Changing a nanobody against a spore coat protein

The surface this nanobody covered on its target, a spore coat protein, was helical and rich in acidic side chains, with a small hydrophobic patch among them. All structures and binding effects here came from computation, and none was measured.

Target: MATNVTQKDKTLNQIIDYCEKKMNDIGHDLDILEEHPEISDTVYTQLQGQVDAYEDIARKCRHLFGYSGQMPTEVPNQSEDAQ

Starting nanobody: QVQLVESGGGPVEAGGSLRLSCAASGRTKDIRVLAWFRQAPGKEREFLSVLSLKRNTTSIADSVKGRFTMSRDPAKITVYLQMNGLKPEDTAVYYCAAARFLRSSGRLPPDDAKDWGQGTQVTVSS

Backbone model:
Amino acid sequence: MATNVTQKDKTLNQIIDYCEKKMNDIGHDLDILEEHPEISDTVYTQLQGQVDAYEDIARKCRHLFGYSGQMPTEVPNQSEDAQ
Amino acid sequence: QVQLVESGGGPVEAGGSLRLSCAASGRTKDIRVLAWFRQAPGKEREFLSVLSLKRNTTSIADSVKGRFTMSRDPAKITVYLQMNGLKPEDTAVYYCAAARFLRSSGRLPPDDAKDWGQGTQVTVSS
Repeated sequence: MATNVTQKDKTLNQIIDYCEKKMNDIGHDLDILEEHPEISDTVYTQLQGQVDAYEDIARKCRHLFGYSGQMPTEVPNQSEDAQ
Repeated sequence: QVQLVESGGGPVEAGGSLRLSCAASGRTKDIRVLAWFRQAPGKEREFLSVLSLKRNTTSIADSVKGRFTMSRDPAKITVYLQMNGLKPEDTAVYYCAAARFLRSSGRLPPDDAKDWGQGTQVTVSS
């Protein structure tokens, strides 16, 4: 049923977007820690582990897109920290 | 957007050495890692090495350990790949890549890379 395939793709996109938002938030925390090298590496490593987890979830979702055959084509995700 | 420009490739005799450079420019504040990959004809892109710009640590793939060394110019965002003892099987296009995060494993999966250079050809003659 075409509706089920389309809803699956929307859900995968929402999860990917959530992961990217969390990684951006963690990136801001890492920026702060990198300006303060006297702070313990333990907190830095914990944040790296969180990024690892979000990266893995997002990658899994992208792999399932390839399996579903549907892709977001004309409007890329707007996570555009165009820097 | 970070622009990456590789240089230093070319033909070289087996047993010889080359030093590749990758200069990063543009919005470099957000990148934390620079990495080297290579791709031989008909093969998948192969990870070679990664350097953390923020923590100044490096990791290198076992397949080239002892022959290739990655380093950085301390004054700028330029990284190098020193390649010694070159063999014909090292013939490939060598790519520089940039990413926001280094995996806690100390490796960079290709899918994590946000920006890639155009590549520089290394051709090792026997």

Numbering runs sequentially along each chain, without an antibody scheme. Initially, the binder's R32 in CDR1 and R55 in CDR2 paired with target carboxylates, while CDR3 covered the hydrophobic patch and the acids beside it. Each mutant was compared with the parent, meaning the best design up to then. Changes always refer to the binder.

The first mutant was F101L, in CDR3, where the ring had rested against the target's M23, G27, L30 and V51. It was predicted to weaken binding greatly. No reliable binding arrangement emerged. Glycine leaves a hollow on a helix surface, and leucine probably filled it less well than a flat ring.

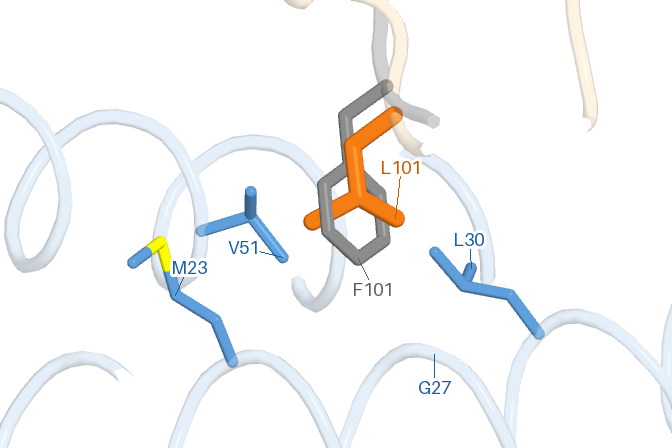
F101L, with the old side chain gray, the new one orange, and target M23, G27, L30 and V51 blue. In every panel, a dashed line is a polar contact in that particular model; the text follows the consensus of the predictions, so the two can differ.

R55K altered a CDR2 arginine that formed a salt bridge with target D41 and lay against Y44. The calculation favored it, and it became the parent. Lysine kept both interactions, and the binder's D111 now touched target R59, though these contacts did not clearly explain the gain.

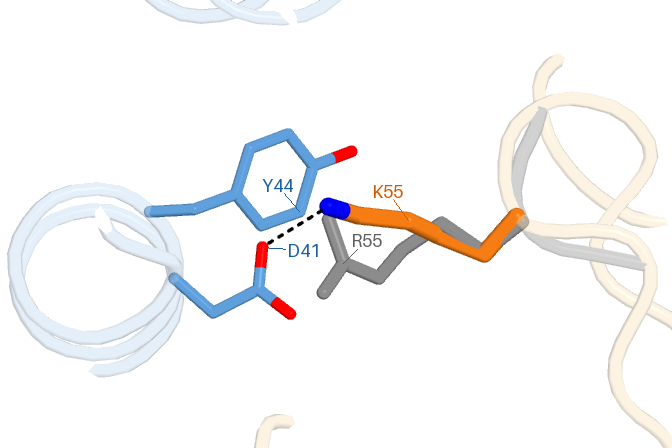
R55K beside target D41 and Y44.

Next came S104P + D112L in CDR3. S104 had touched target Q48 and hydrogen-bonded to D52 through both backbone and side chain; D112 had paired with target R59, close to the like-charged E55. This mutant was expected to be a much weaker binder, and its placement was uncertain. Proline has neither a backbone NH nor a hydroxyl to offer D52, although losing the salt bridge may also have mattered.

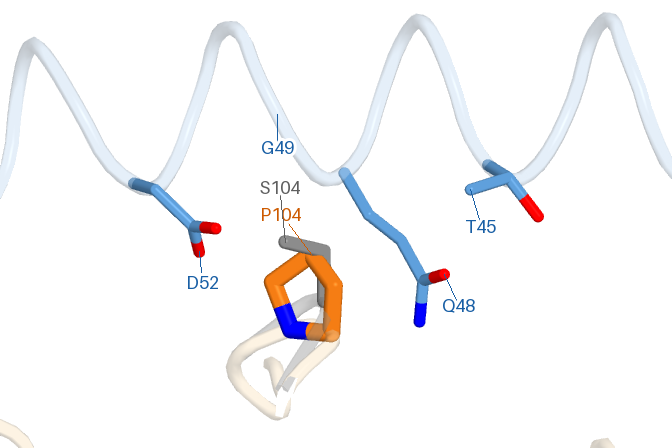
S104P near target T45, Q48, G49 and D52.

L53W + K55L changed CDR2, where L53 had no lasting target contact and K55 met target D41 and Y44. The pair was expected to hurt. W53 found no steady partner, while L55 lay against E34 and Y44 without the salt bridge. The binder's K54 gained one to target E35, but apparently not enough to compensate.

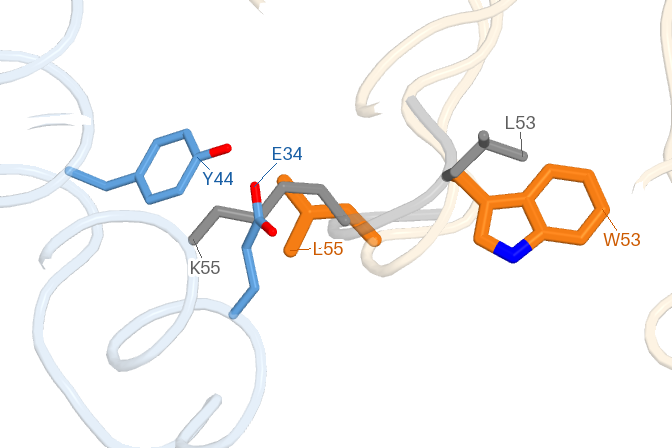
K55L and L53W with target E34 and Y44.

In L102F + S104D, the CDR3 leucine had only grazed target Q48 and D52, and the serine had bonded to D52. The calculation strongly disfavored the mutant and could not place it with confidence. An aspartate facing D52 would be repelled, though the bulkier F102 could have contributed.

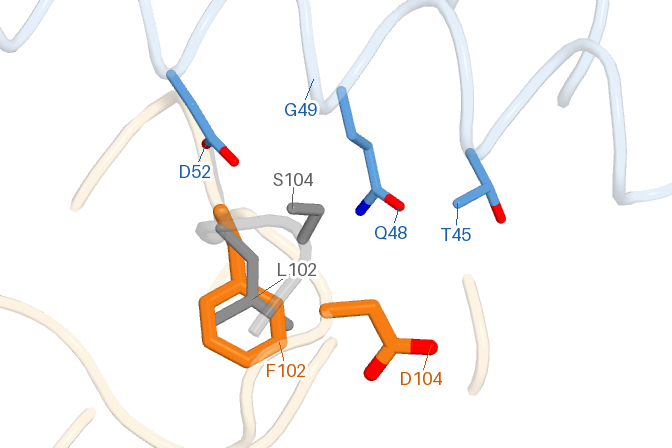
S104D and L102F with target T45, Q48, G49 and D52.

R32H + R103H replaced two arginines. R32 had paired with target D31 and E34, touched L30 and bonded to the G27 backbone; R103, in CDR3, had contacted target D52 and paired with D56, near R59. Binding was predicted to weaken sharply, with no dependable complex. Histidine is shorter and mostly neutral, so it probably could not sustain those salt bridges.

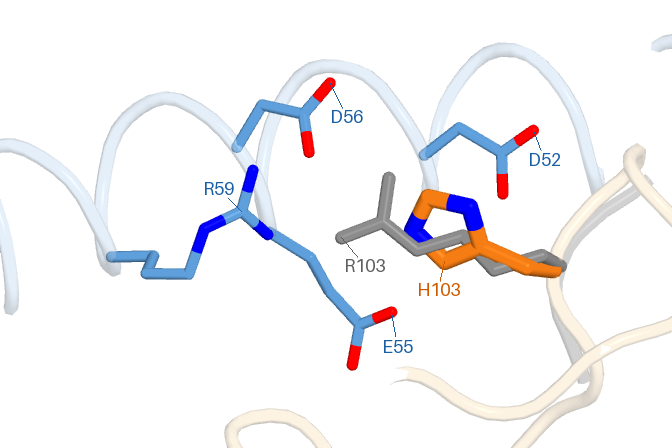
R103H among target D52, E55, D56 and R59.

L102F + D112G combined a change at the leucine skimming target Q48 and D52 with one at the aspartate paired to R59. It was expected to hurt badly. The model found no convincing fit. The ring may have crowded the interface, or glycine may have loosened the loop while giving up the charge pair.

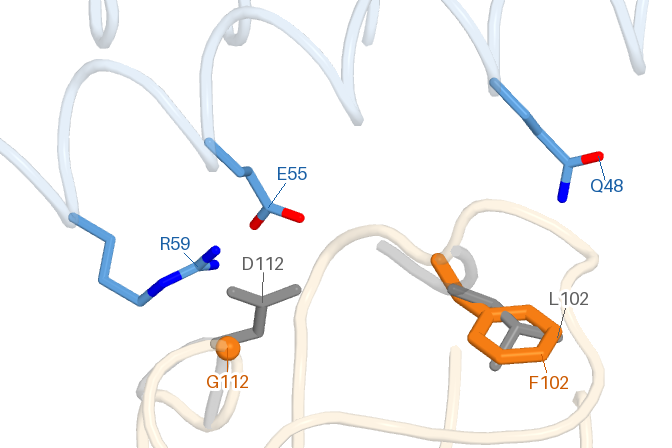
L102F and D112G near target Q48, E55 and R59.

D111E + D112E lengthened neighboring CDR3 acids, the first touching target R59 and the second forming a salt bridge with it. A far weaker binder was expected, and no arrangement could be trusted. Both charges were preserved, so reach or loop geometry may have been responsible.

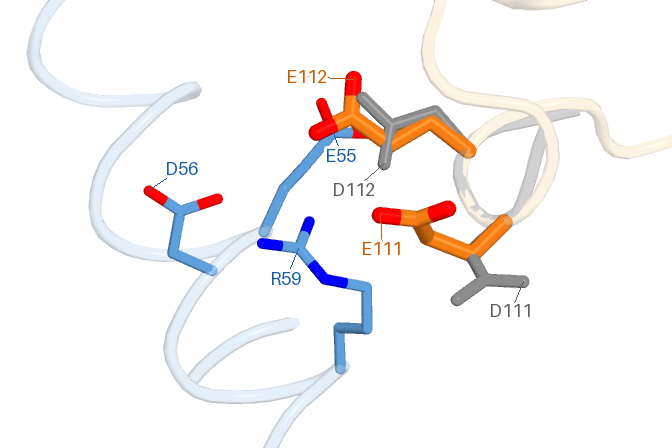
D111E and D112E beside target E55, D56 and R59.

K55R + D111W involved the lysine at target D41 and Y44 and the aspartate against R59. The combination was predicted to strengthen binding and became the parent. R55 kept the same partners, and W111 lay against R59. Since restoring R55 left D111W as the only difference from the start, tryptophan accounted for the gain over that design, plausibly because an indole stacks well against arginine.

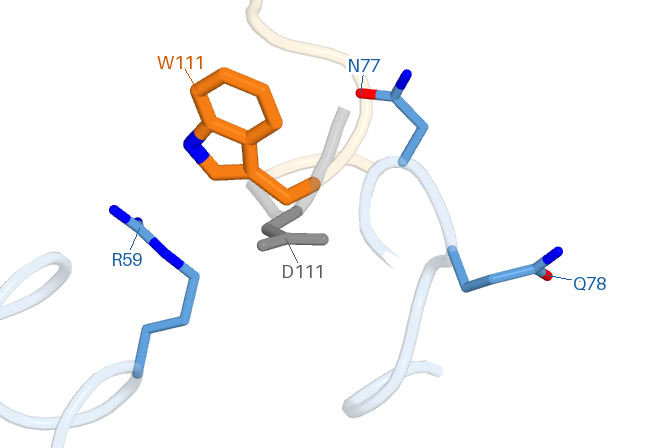
D111W with target R59, N77 and Q78.

The next mutant was R100Q + D112Y. In this parent's CDR3, R100 hydrogen-bonded to target N24 and D112 sat near E55. Predicted binding was essentially unchanged, so the parent stayed. The binder shifted, Q100 made no steady contact, and Y112 leaned on E55. Relief of charge repulsion may have offset the lost hydrogen bond.

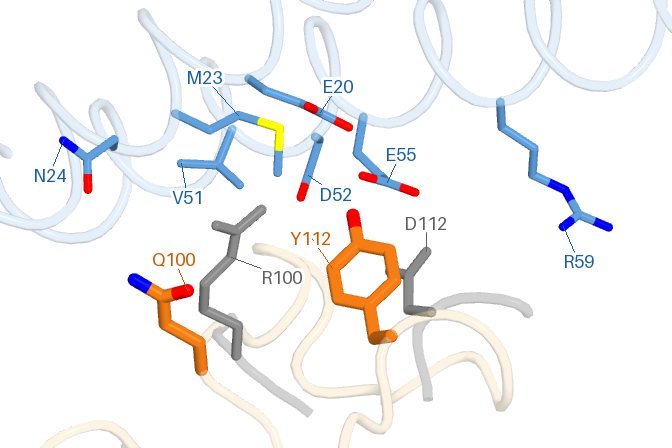
D112Y and R100Q with target E20, N24, E55 and R59 among the residues drawn.

R100P + W111D replaced the arginine bonded to target N24 and the tryptophan on R59. It was heavily disfavored by the calculation. P100 lost touch with the target, although D111 formed a salt bridge with R59 and the binder's D112 touched E55. Losing the indole probably cost something, and proline may have distorted the loop beside F101.

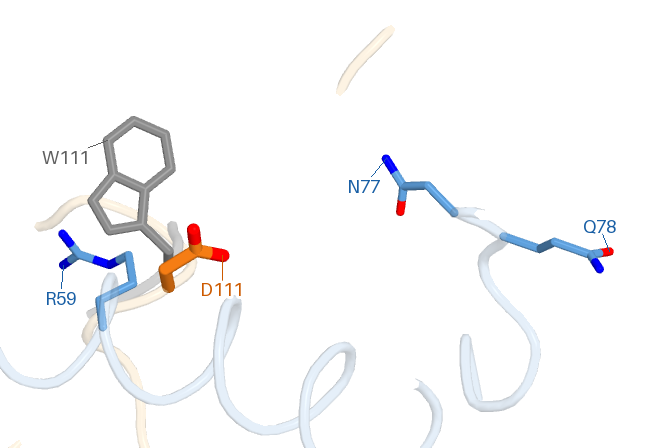
W111D with target R59, N77 and Q78.

S104G removed the side chain that touched target Q48 and bonded to D52. On its own, it was predicted to weaken binding substantially. The backbone bond to D52 survived, but the side-chain contacts vanished and the binder moved. Lost packing and added flexibility were plausible causes.

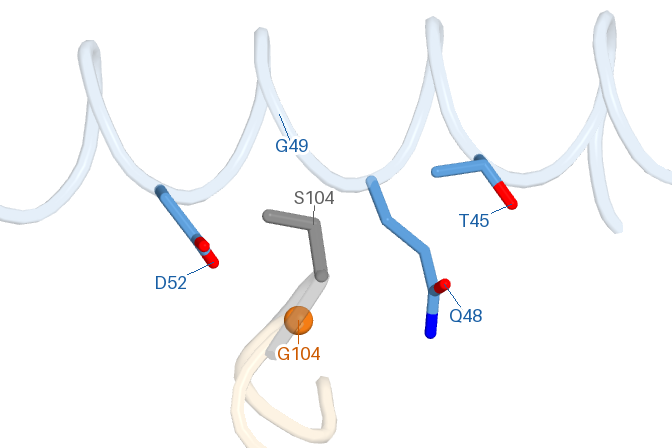
S104G near target T45, Q48, G49 and D52.

R55K + P110D changed the arginine at target D41 and Y44 and a CDR3 proline that just brushed N77. The mutant was expected to bind much more weakly. The binder shifted, leaving K55 only skimming E34, D110 without a steady partner and R100 detached from N24. Lysine had worked earlier, which cast suspicion on losing the rigid proline, though the parent was different then.

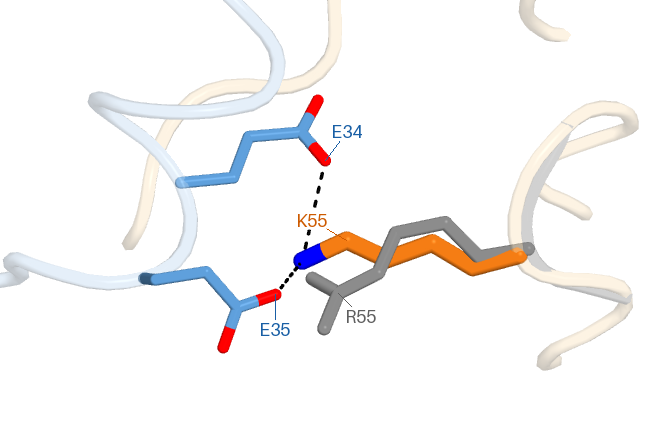
R55K near target E34 and E35.

R32N + S104Q altered the arginine paired with target D31 and E34 and the serine at Q48 and D52. The calculation disfavored it by a wide margin and gave no reliable complex. Asparagine could not form the salt bridges, and glutamine may have been too long for its site.

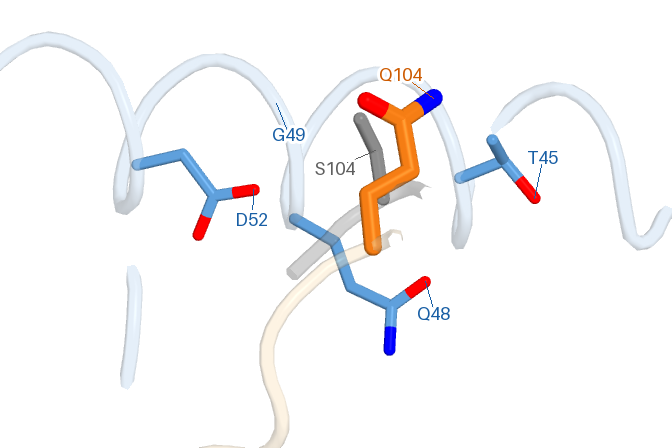
S104Q among target T45, Q48, G49 and D52.

S104Y + D112W put aromatics in place of the serine at target Q48 and D52 and the aspartate near E55. This was expected to hurt severely, and the binder's position remained unresolved. An aromatic at 112 had been tolerated before, making crowding at 104 the likelier explanation.

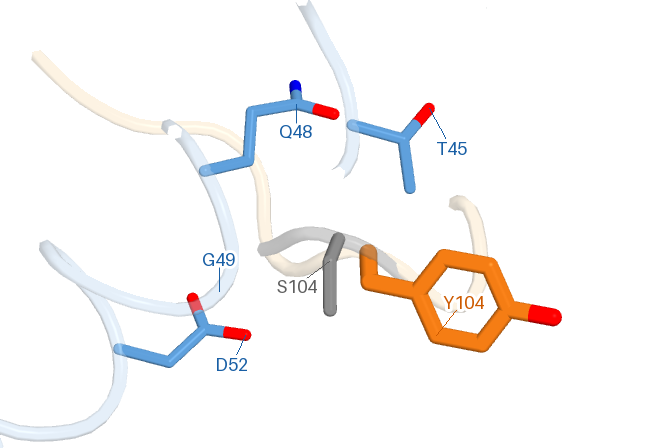
S104Y among target T45, Q48, G49 and D52.

S104A + D112E changed those same residues, again at target Q48 and D52 and near E55. It was expected to be a stronger binder and became the parent. A104 retained the Q48 contact and backbone bond to D52, suggesting that a compact side chain mattered more than the hydroxyl. E112 touched E55 despite the like charges there and on D56. Neither change was tested alone.

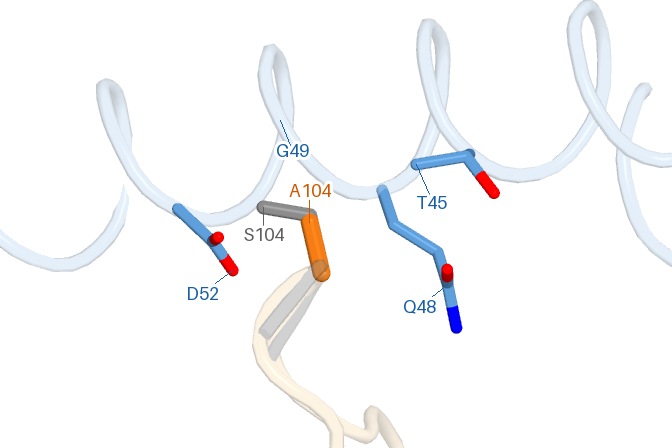
S104A near target T45, Q48, G49 and D52.

R100L + F101P replaced the arginine against target N24 and the ring on M23, G27, L30 and V51. It was predicted to weaken binding drastically, leaving no credible arrangement. Losing the ring again was probably enough, though the leucine's share was unknown.

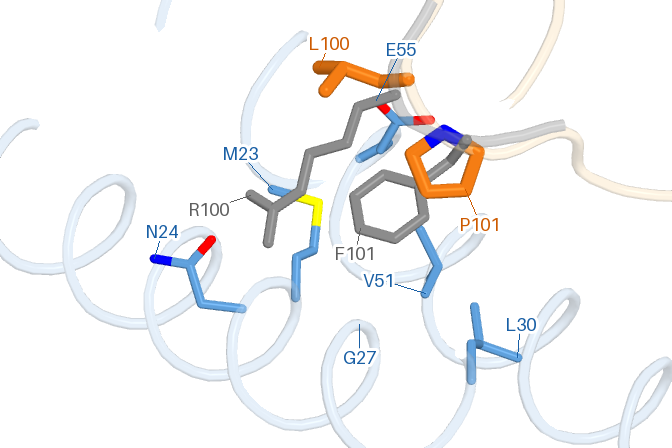
F101P and R100L with target M23, N24, G27, L30, V51 and E55.

The best design carried S104A + D111W + D112E. It had a confidently modelled interface and was predicted to bind far more strongly than the start.

Final nanobody: QVQLVESGGGPVEAGGSLRLSCAASGRTKDIRVLAWFRQAPGKEREFLSVLSLKRNTTSIADSVKGRFTMSRDPAKITVYLQMNGLKPEDTAVYYCAAARFLRASGRLPPWEAKDWGQGTQVTVSS

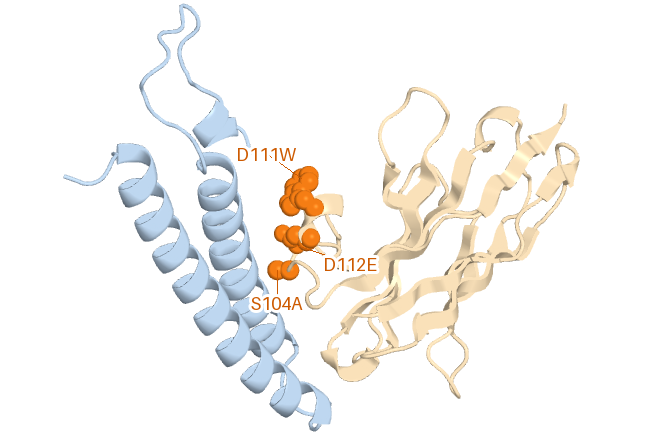
The final complex, with the target pale blue, the binder pale orange and the changed side chains as orange spheres.

Overall, the predictions favored phenylalanine at binder position 101, over the target's M23, G27, L30 and V51, surrounded by long positive side chains: R32 for target D31 and E34, arginine or lysine at 55 for D41, and R103 for D56. Support for R32 and R103 came only from paired changes. They also favored alanine or serine at 104, with a backbone NH free for target D52, and tryptophan at 111 against R59. Positions 100 and 112 seemed more flexible, depending on the accompanying changes. The calculations argued against glycine at 104 and, less directly, against bulk or negative charge there, phenylalanine at 102, new prolines in CDR3 and replacing P110.